# Design review: an antibody Fv against a CARDB domain-containing protein

Target, a CARDB domain-containing protein or one domain of it: MTVTGVQRAQTGGLHAVVVTIVNTGLDTASYAVQVDFTDTSGKAVDSAVVGVEGLPAGDKAQPIAFSRAPADQTLLPVVVKAVRF

Starting Fv: VH: QVQLKQSGPGLVQPGGSLSITCTVSGFSLDFFIIHWVRQSPGKGLEWLGVIESDGSTQYNTPFTSRLSINKDNSKSQVFFKMNSLQSNDTAIYYCARGLFSPLSGLDYWGQGTLVTVSA VL: DIQMTQSPVILSVSPGERVSFSCRASQSVYILLHWYQQRTNGSPRLLIKYANQLHSGIPSRFSGSGSGTDFTLSINSVESEDIADYYCQQDYSTLLTFGAGTKLELK

HC and LC denote the antibody's heavy and light chains, each numbered sequentially rather than by an antibody scheme. All structures are models, and every outcome is a prediction from assessing them, not a measurement.

The site combines the target's strand from Ser47 to Val52, strand residues including Ala32, Phe66, Val83 and Phe85, and loops bearing Thr11 to Leu14, Glu53 and Arg68. Initially, CDR-H3 lies along target Val49 to Gly51 and reaches Glu53, Phe66 and Arg68, while CDR-H1 covers Val83 and Phe85. The LC loops meet target Leu14, Phe66 and Arg68.

Step 1. HC G26D/L99T/F100L scores below the starting design, which remains the running best. In CDR-H3, HC Phe100 lies against target Val49, Val50 and Gly51, and HC Leu99 grazes target Glu53; HC Gly26 has no stable contact. The variant cannot be placed reliably. Leucine may cover that strand less well than a flat ring, but the other mutations could also contribute.

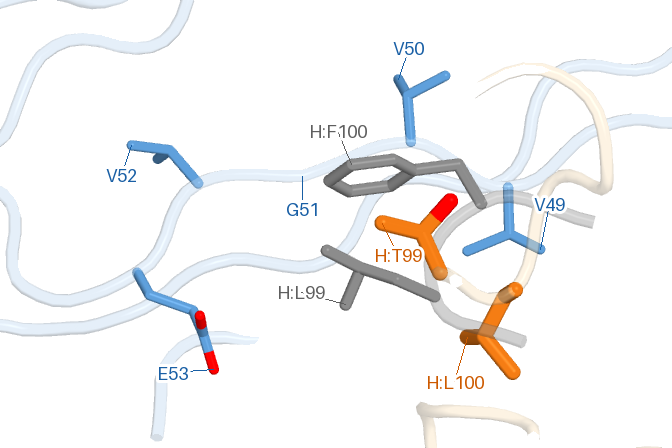
HC F100L and L99T beside target Val49 to Glu53, with old side chains gray, new ones orange and target residues blue. The close-ups each come from a single predicted structure, whose polar contacts are dashed; the description keeps to bonds found in a majority of the models.

Step 2. HC F31Y/F100L with LC D91Y also scores below the running best, and its binding mode is uncertain. Besides removing the HC Phe100 ring, it alters HC Phe31, which rests on target Val83, and enlarges LC Asp91, whose backbone hydrogen-bonds to target Arg68. F100L is a shared suspect, though never alone.

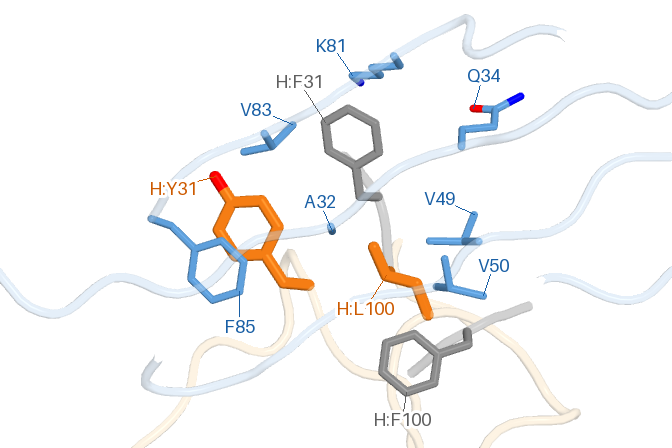
HC F100L and F31Y with target Ala32, Val49, Val50, Val83 and Phe85.

Step 3. HC G26M with LC Y50M scores below the running best. LC Tyr50 in CDR-L2 sits against target Phe66, and the variant finds no dependable position. A flexible methionine may replace that aromatic pairing poorly, or losing HC Gly26 may strain CDR-H1.

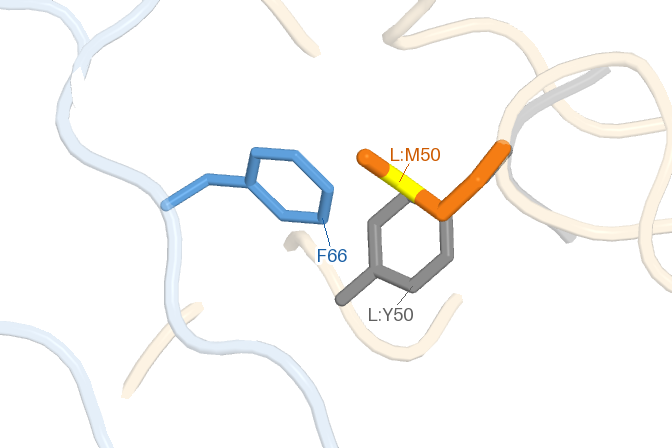
LC Y50M next to target Phe66.

Step 4. LC I31V/D91S scores above the starting design and becomes the running best. In CDR-L1, LC Val31 keeps isoleucine's contact with target Phe66 and adds Thr11. LC Ser91 only brushes target Arg68, without the earlier backbone hydrogen bond. Smaller side chains may let these loops settle better, though either mutation could be responsible.

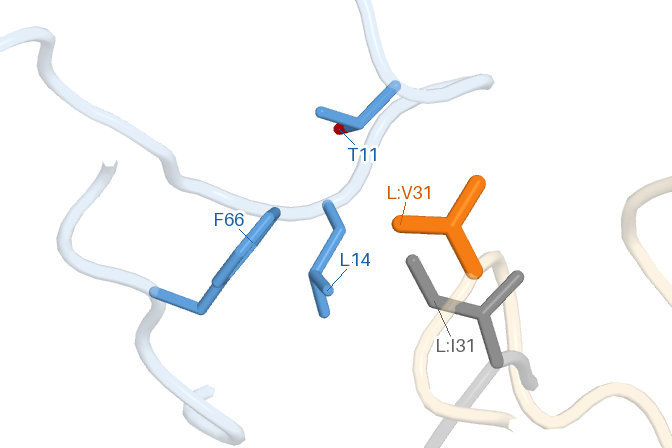
LC I31V among target Thr11, Leu14 and Phe66.

Step 5. HC S101Q with LC Y30G/L95T scores below the running best. LC Tyr30 covers target Gly13 and Leu14, whereas glycine merely skims Thr11 and Gly12. HC Ser101 by now only grazes target Val49; glutamine reaches further, toward Ile64 and Phe66, but touches everything lightly. LC position 95 stays out of contact. Losing the ring over the target loop is a plausible cost.

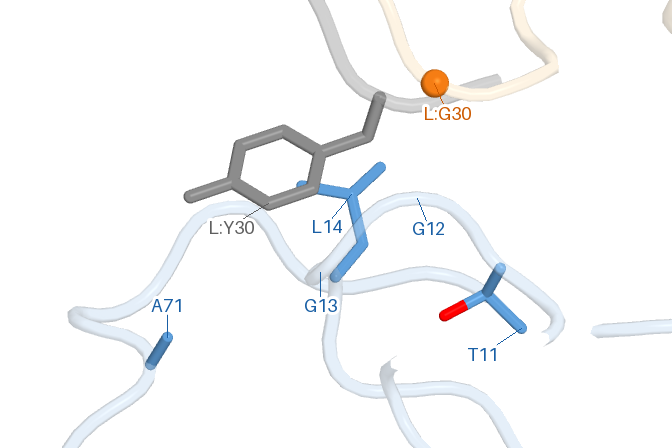
LC Y30G beside the target loop from Thr11 to Leu14.

Step 6. HC F31Y with LC Q53T/Y92F scores about level with the running best and is not kept. Either ring at HC position 31 covers target Val83 and Phe85. LC Phe92 stays against target Arg68 and adds Leu14, and the backbones of LC Ser91 and Phe92 hydrogen-bond to that arginine. LC Thr53 loses a faint contact with target Ile64. Both aromatic swaps appear tolerated, but the added contacts bring no net gain.

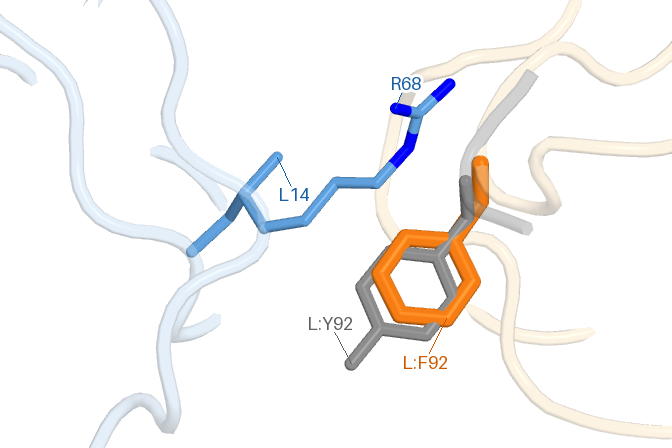
LC Y92F with target Leu14 and Arg68.

Step 7. HC R97S/D107S with LC Y30I/Y92D scores far below the running best, with no credible complex. It removes HC Arg97's salt bridge to target Glu53, LC Tyr30's ring over target Gly13 and Leu14, and LC Tyr92's ring against target Arg68. Removing HC Asp107's like charge near target Glu53 does not make up for this, and the losses cannot be separated.

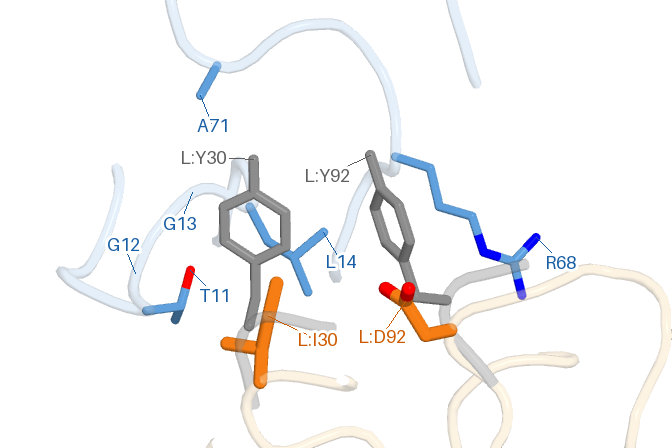
LC Y30I and Y92D near target Gly13, Leu14 and Arg68.

Step 8. HC F31G/L99V/F100L scores below the running best. HC Phe100 now spans target Ala32, Val49 to Val52 and Phe85, with HC Phe31 alongside on target Val83 and Phe85; HC Leu99 makes no lasting contact. The variant's placement is unresolved, plausibly because this largely nonpolar face loses both rings.

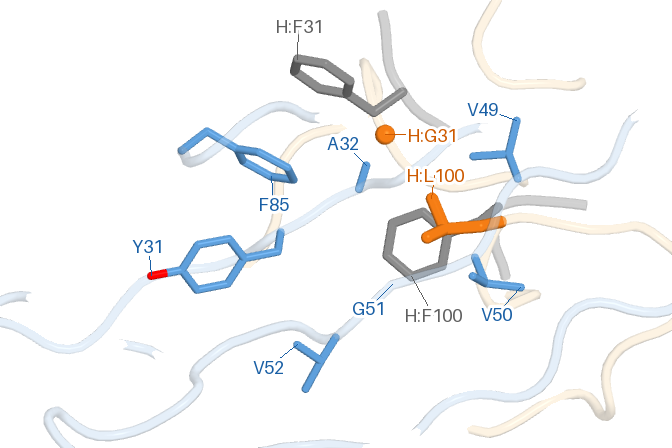
HC F100L and F31G with target Ala32, Val49 to Val52 and Phe85.

Step 9. HC F31L/F32Y/L99W with LC L32M scores far below the running best and yields no trustworthy model. HC Phe31 and Phe32 share target Phe85, the latter also meeting Glu53, while LC Leu32 bridges target Leu14 and Phe66. Both hydrophobic patches are altered, and tryptophan may crowd CDR-H3, so no single cause stands out.

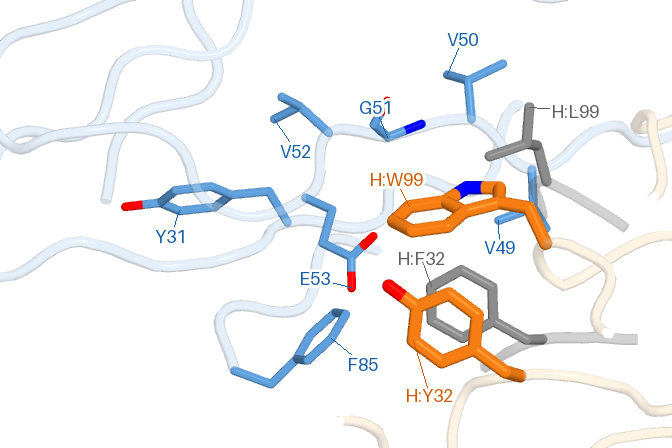
HC L99W and F32Y near target Gly51, Glu53 and Phe85.

Step 10. HC F31Y/S101D/L103I scores above the running best and replaces it. HC Asp101 hydrogen-bonds to the backbone of target Val49, which serine only brushed. HC Tyr31 preserves the contacts with target Val83 and Phe85, and HC Ile103 keeps target Phe66 but leaves Arg68. A short carboxylate is well suited to accepting a hydrogen bond from an exposed strand backbone, making Asp101 a likely but unproven contributor.

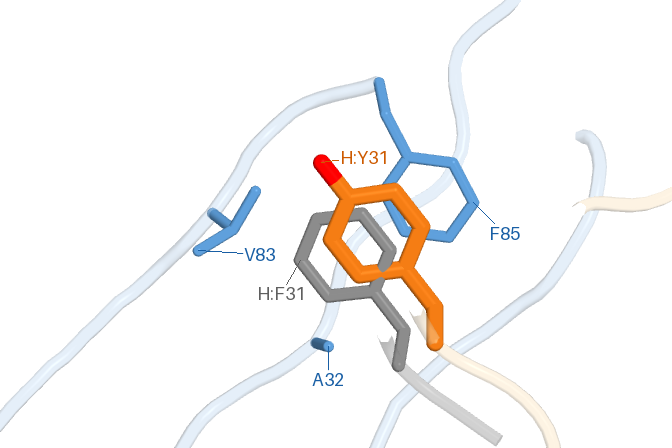
HC F31Y with target Ala32, Val83 and Phe85.

Step 11. HC F100I/D101F with LC L32V/Y92V scores far below the running best, and no convincing arrangement emerges. The HC mutations remove the ring on the target strand and the side chain bonding to target Val49. The LC mutations shrink residues lying against target Leu14, Phe66 and Arg68. Hydrophobic character alone seems insufficient when so many shapes change.

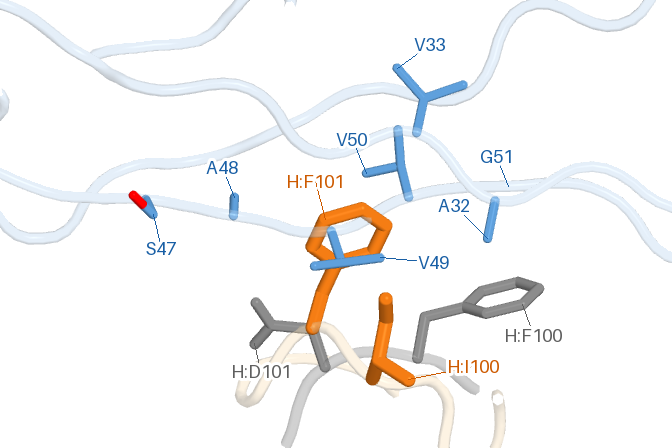
HC F100I and D101F, overlaid on the earlier design's pose, with target Ala32 and Ser47 to Gly51.

Step 12. HC L99M scores above the running best and is carried forward. Where leucine has no consistent contact, HC Met99 lightly touches target Gly51 and Glu53. HC Ile103 picks up target Arg68, while LC Val31 loses target Thr11. The gain belongs to this mutation alone; its slim, flexible side chain may help CDR-H3 settle, although the contacts explain little.

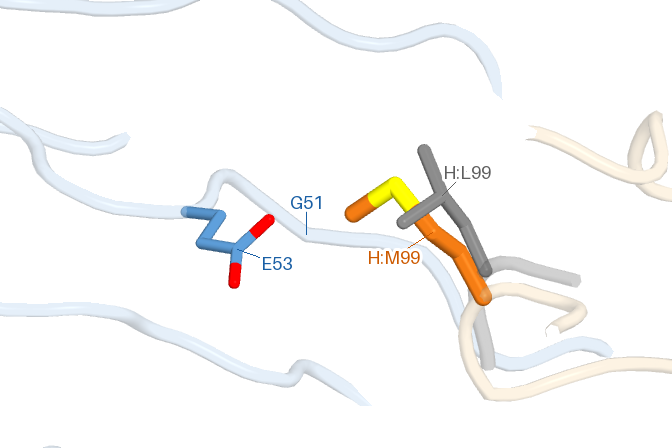
HC L99M beside target Gly51 and Glu53.

Step 13. LC Y50F/S91E scores below the running best. LC Phe50 still meets target Phe66, and LC Glu91 makes a backbone hydrogen bond to target Arg68, which serine only grazed, but no salt bridge appears. These contacts do not explain the drop; the missing hydroxyl or the larger, charged side chain could be responsible.

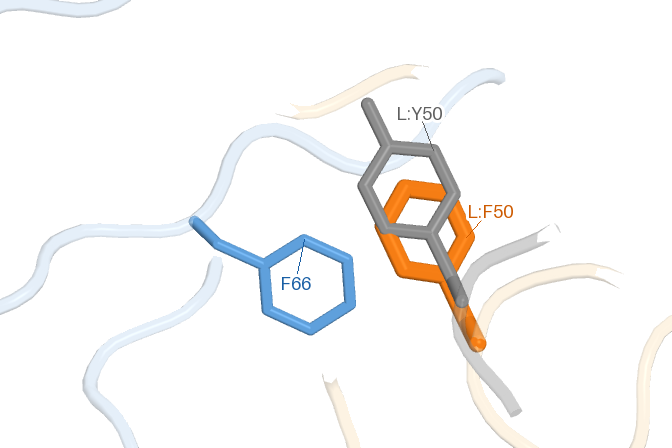
LC Y50F against target Phe66.

Step 14. HC R97F with LC V31L/L32I/S91F scores far below the running best, leaving the complex ill-defined. Phenylalanine cannot replace HC Arg97's salt bridge to target Glu53. LC Val31 and Leu32 both lie on target Phe66, Leu32 also reaching Leu14 and Arg68, so altered branching and a ring at LC position 91 may disturb that fit too.

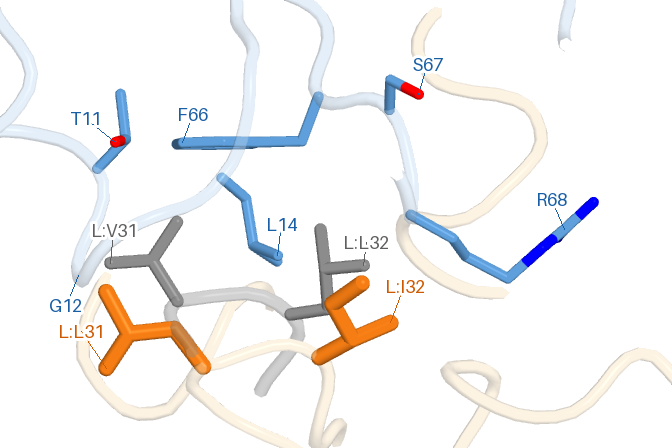
LC L32I and V31L with target Thr11, Leu14, Phe66 and Arg68.

Step 15. HC S104D/L106M scores above the running best and takes its place. Neither original CDR-H3 residue contacts the target consistently. HC Asp104 now brushes target Val49, HC Met106 stays clear, and LC Ser91 gains a backbone hydrogen bond to target Arg68. The benefit may come indirectly, through loop shape.

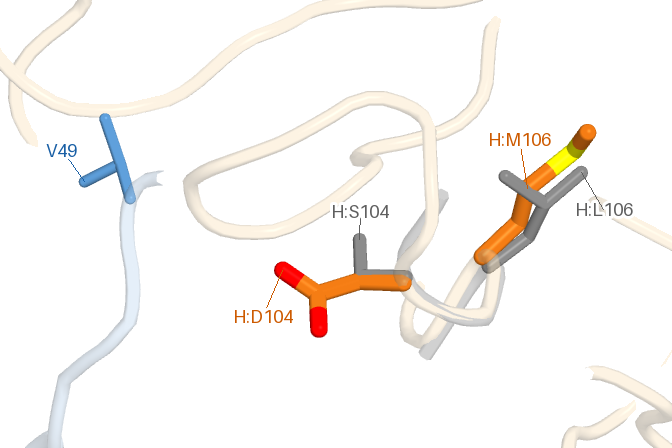
HC S104D and L106M near target Val49.

Step 16. HC D107N scores about the same as the running best, so aspartate stays. Asparagine removes the like charge near target Glu53 and makes no contact of its own, while HC Ile103 loses target Phe66. The apparent repulsion may be minor, or its relief offset by that loss.

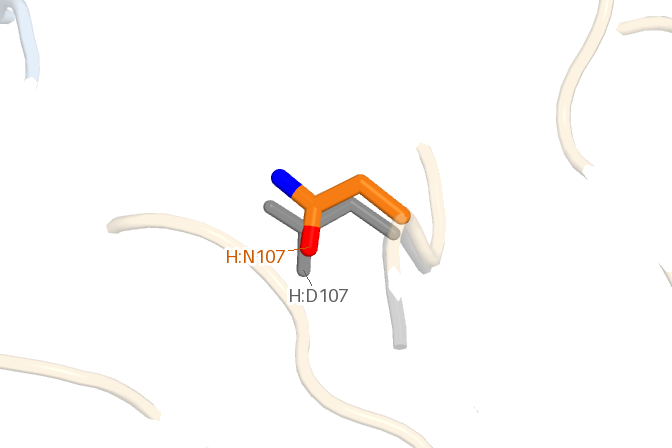
HC D107N, with no target residue close enough to draw.

Step 17. HC D101W scores far below the running best, and the variant cannot be positioned with confidence. Tryptophan lacks the carboxylate that hydrogen-bonds to target Val49's backbone and probably crowds the strand. As the only mutation, it shows how sensitive the prediction is to this position.

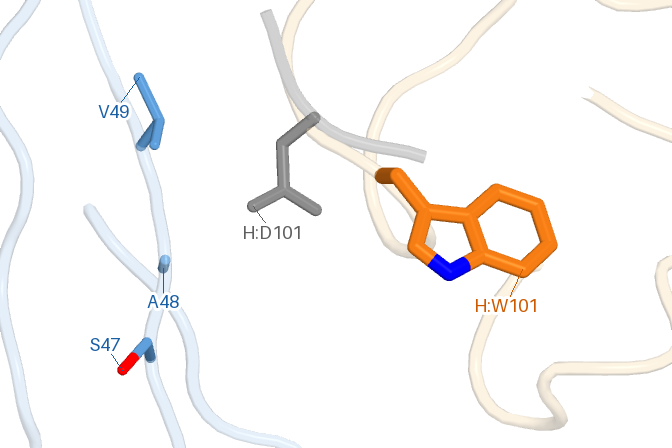
HC D101W beside target Ser47, Ala48 and Val49.

Step 18. HC D30K/S53A/Q58N with LC H55Q scores above the running best and is kept. These positions in CDR-H1, CDR-H2 and CDR-L2 make no stable target contact before or after, so contacts do not explain the gain. Overall charge or loop conformation may matter.

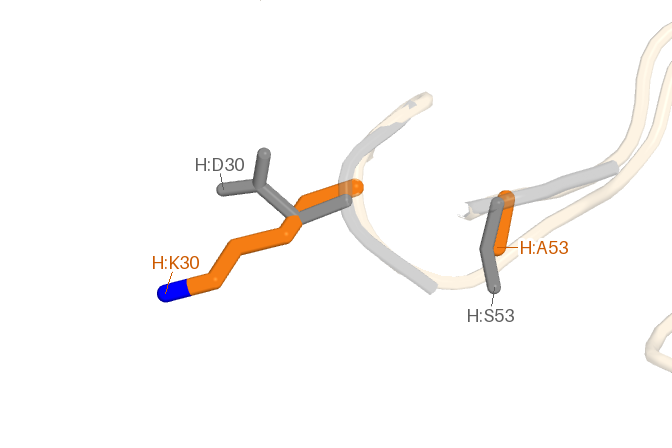
HC D30K and S53A, with no target residue within drawing range.

The step 18 design is the overall best, scoring far above the start with a confidently predicted interface. It carries HC D30K/F31Y/S53A/Q58N/L99M/S101D/L103I/S104D/L106M and LC I31V/H55Q/D91S.

Final Fv: VH: QVQLKQSGPGLVQPGGSLSITCTVSGFSLKYFIIHWVRQSPGKGLEWLGVIEADGSTNYNTPFTSRLSINKDNSKSQVFFKMNSLQSNDTAIYYCARGMFDPIDGMDYWGQGTLVTVSA VL: DIQMTQSPVILSVSPGERVSFSCRASQSVYVLLHWYQQRTNGSPRLLIKYANQLQSGIPSRFSGSGSGTDFTLSINSVESEDIADYYCQQSYSTLLTFGAGTKLELK

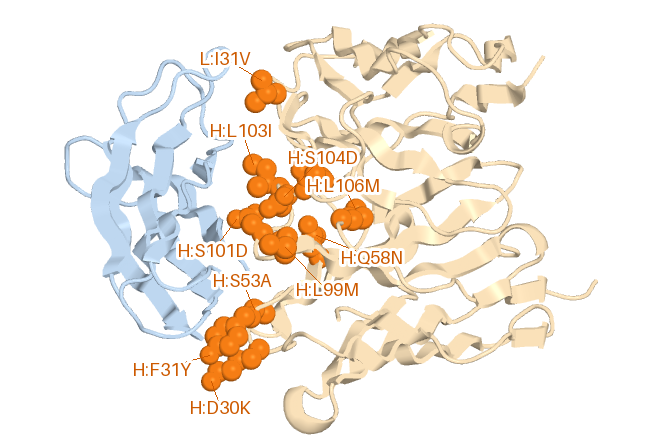
The final complex, with the target pale blue, the binder pale orange and side chains differing from the start as orange spheres.

For this target, the predictions favor aromatic cover of the strand face: HC Phe100 over target Ala32 and Val49 to Gly51, and rings at HC positions 31 and 32 around target Val83 and Phe85. They favor HC Asp101 bonding to target Val49's backbone, HC Arg97 pairing with target Glu53, and methionine over leucine at HC position 99.

Around target Leu14, Phe66 and Arg68, the favored set is LC Tyr30 and Tyr50, aliphatic LC Val31, LC Leu32 and HC Ile103, a small LC Ser91, and a ring at LC position 92. The backbones of the last two hydrogen-bond to target Arg68.

The clearest thing to avoid is tryptophan at HC position 101, and neutralizing HC Asp107 offers no predicted gain. Variants that replace interface rings with nonaromatic residues, remove HC Arg97, alter LC Leu32 or put large side chains at LC position 91 all score below the running best, though always alongside other mutations, so those cautions are less certain.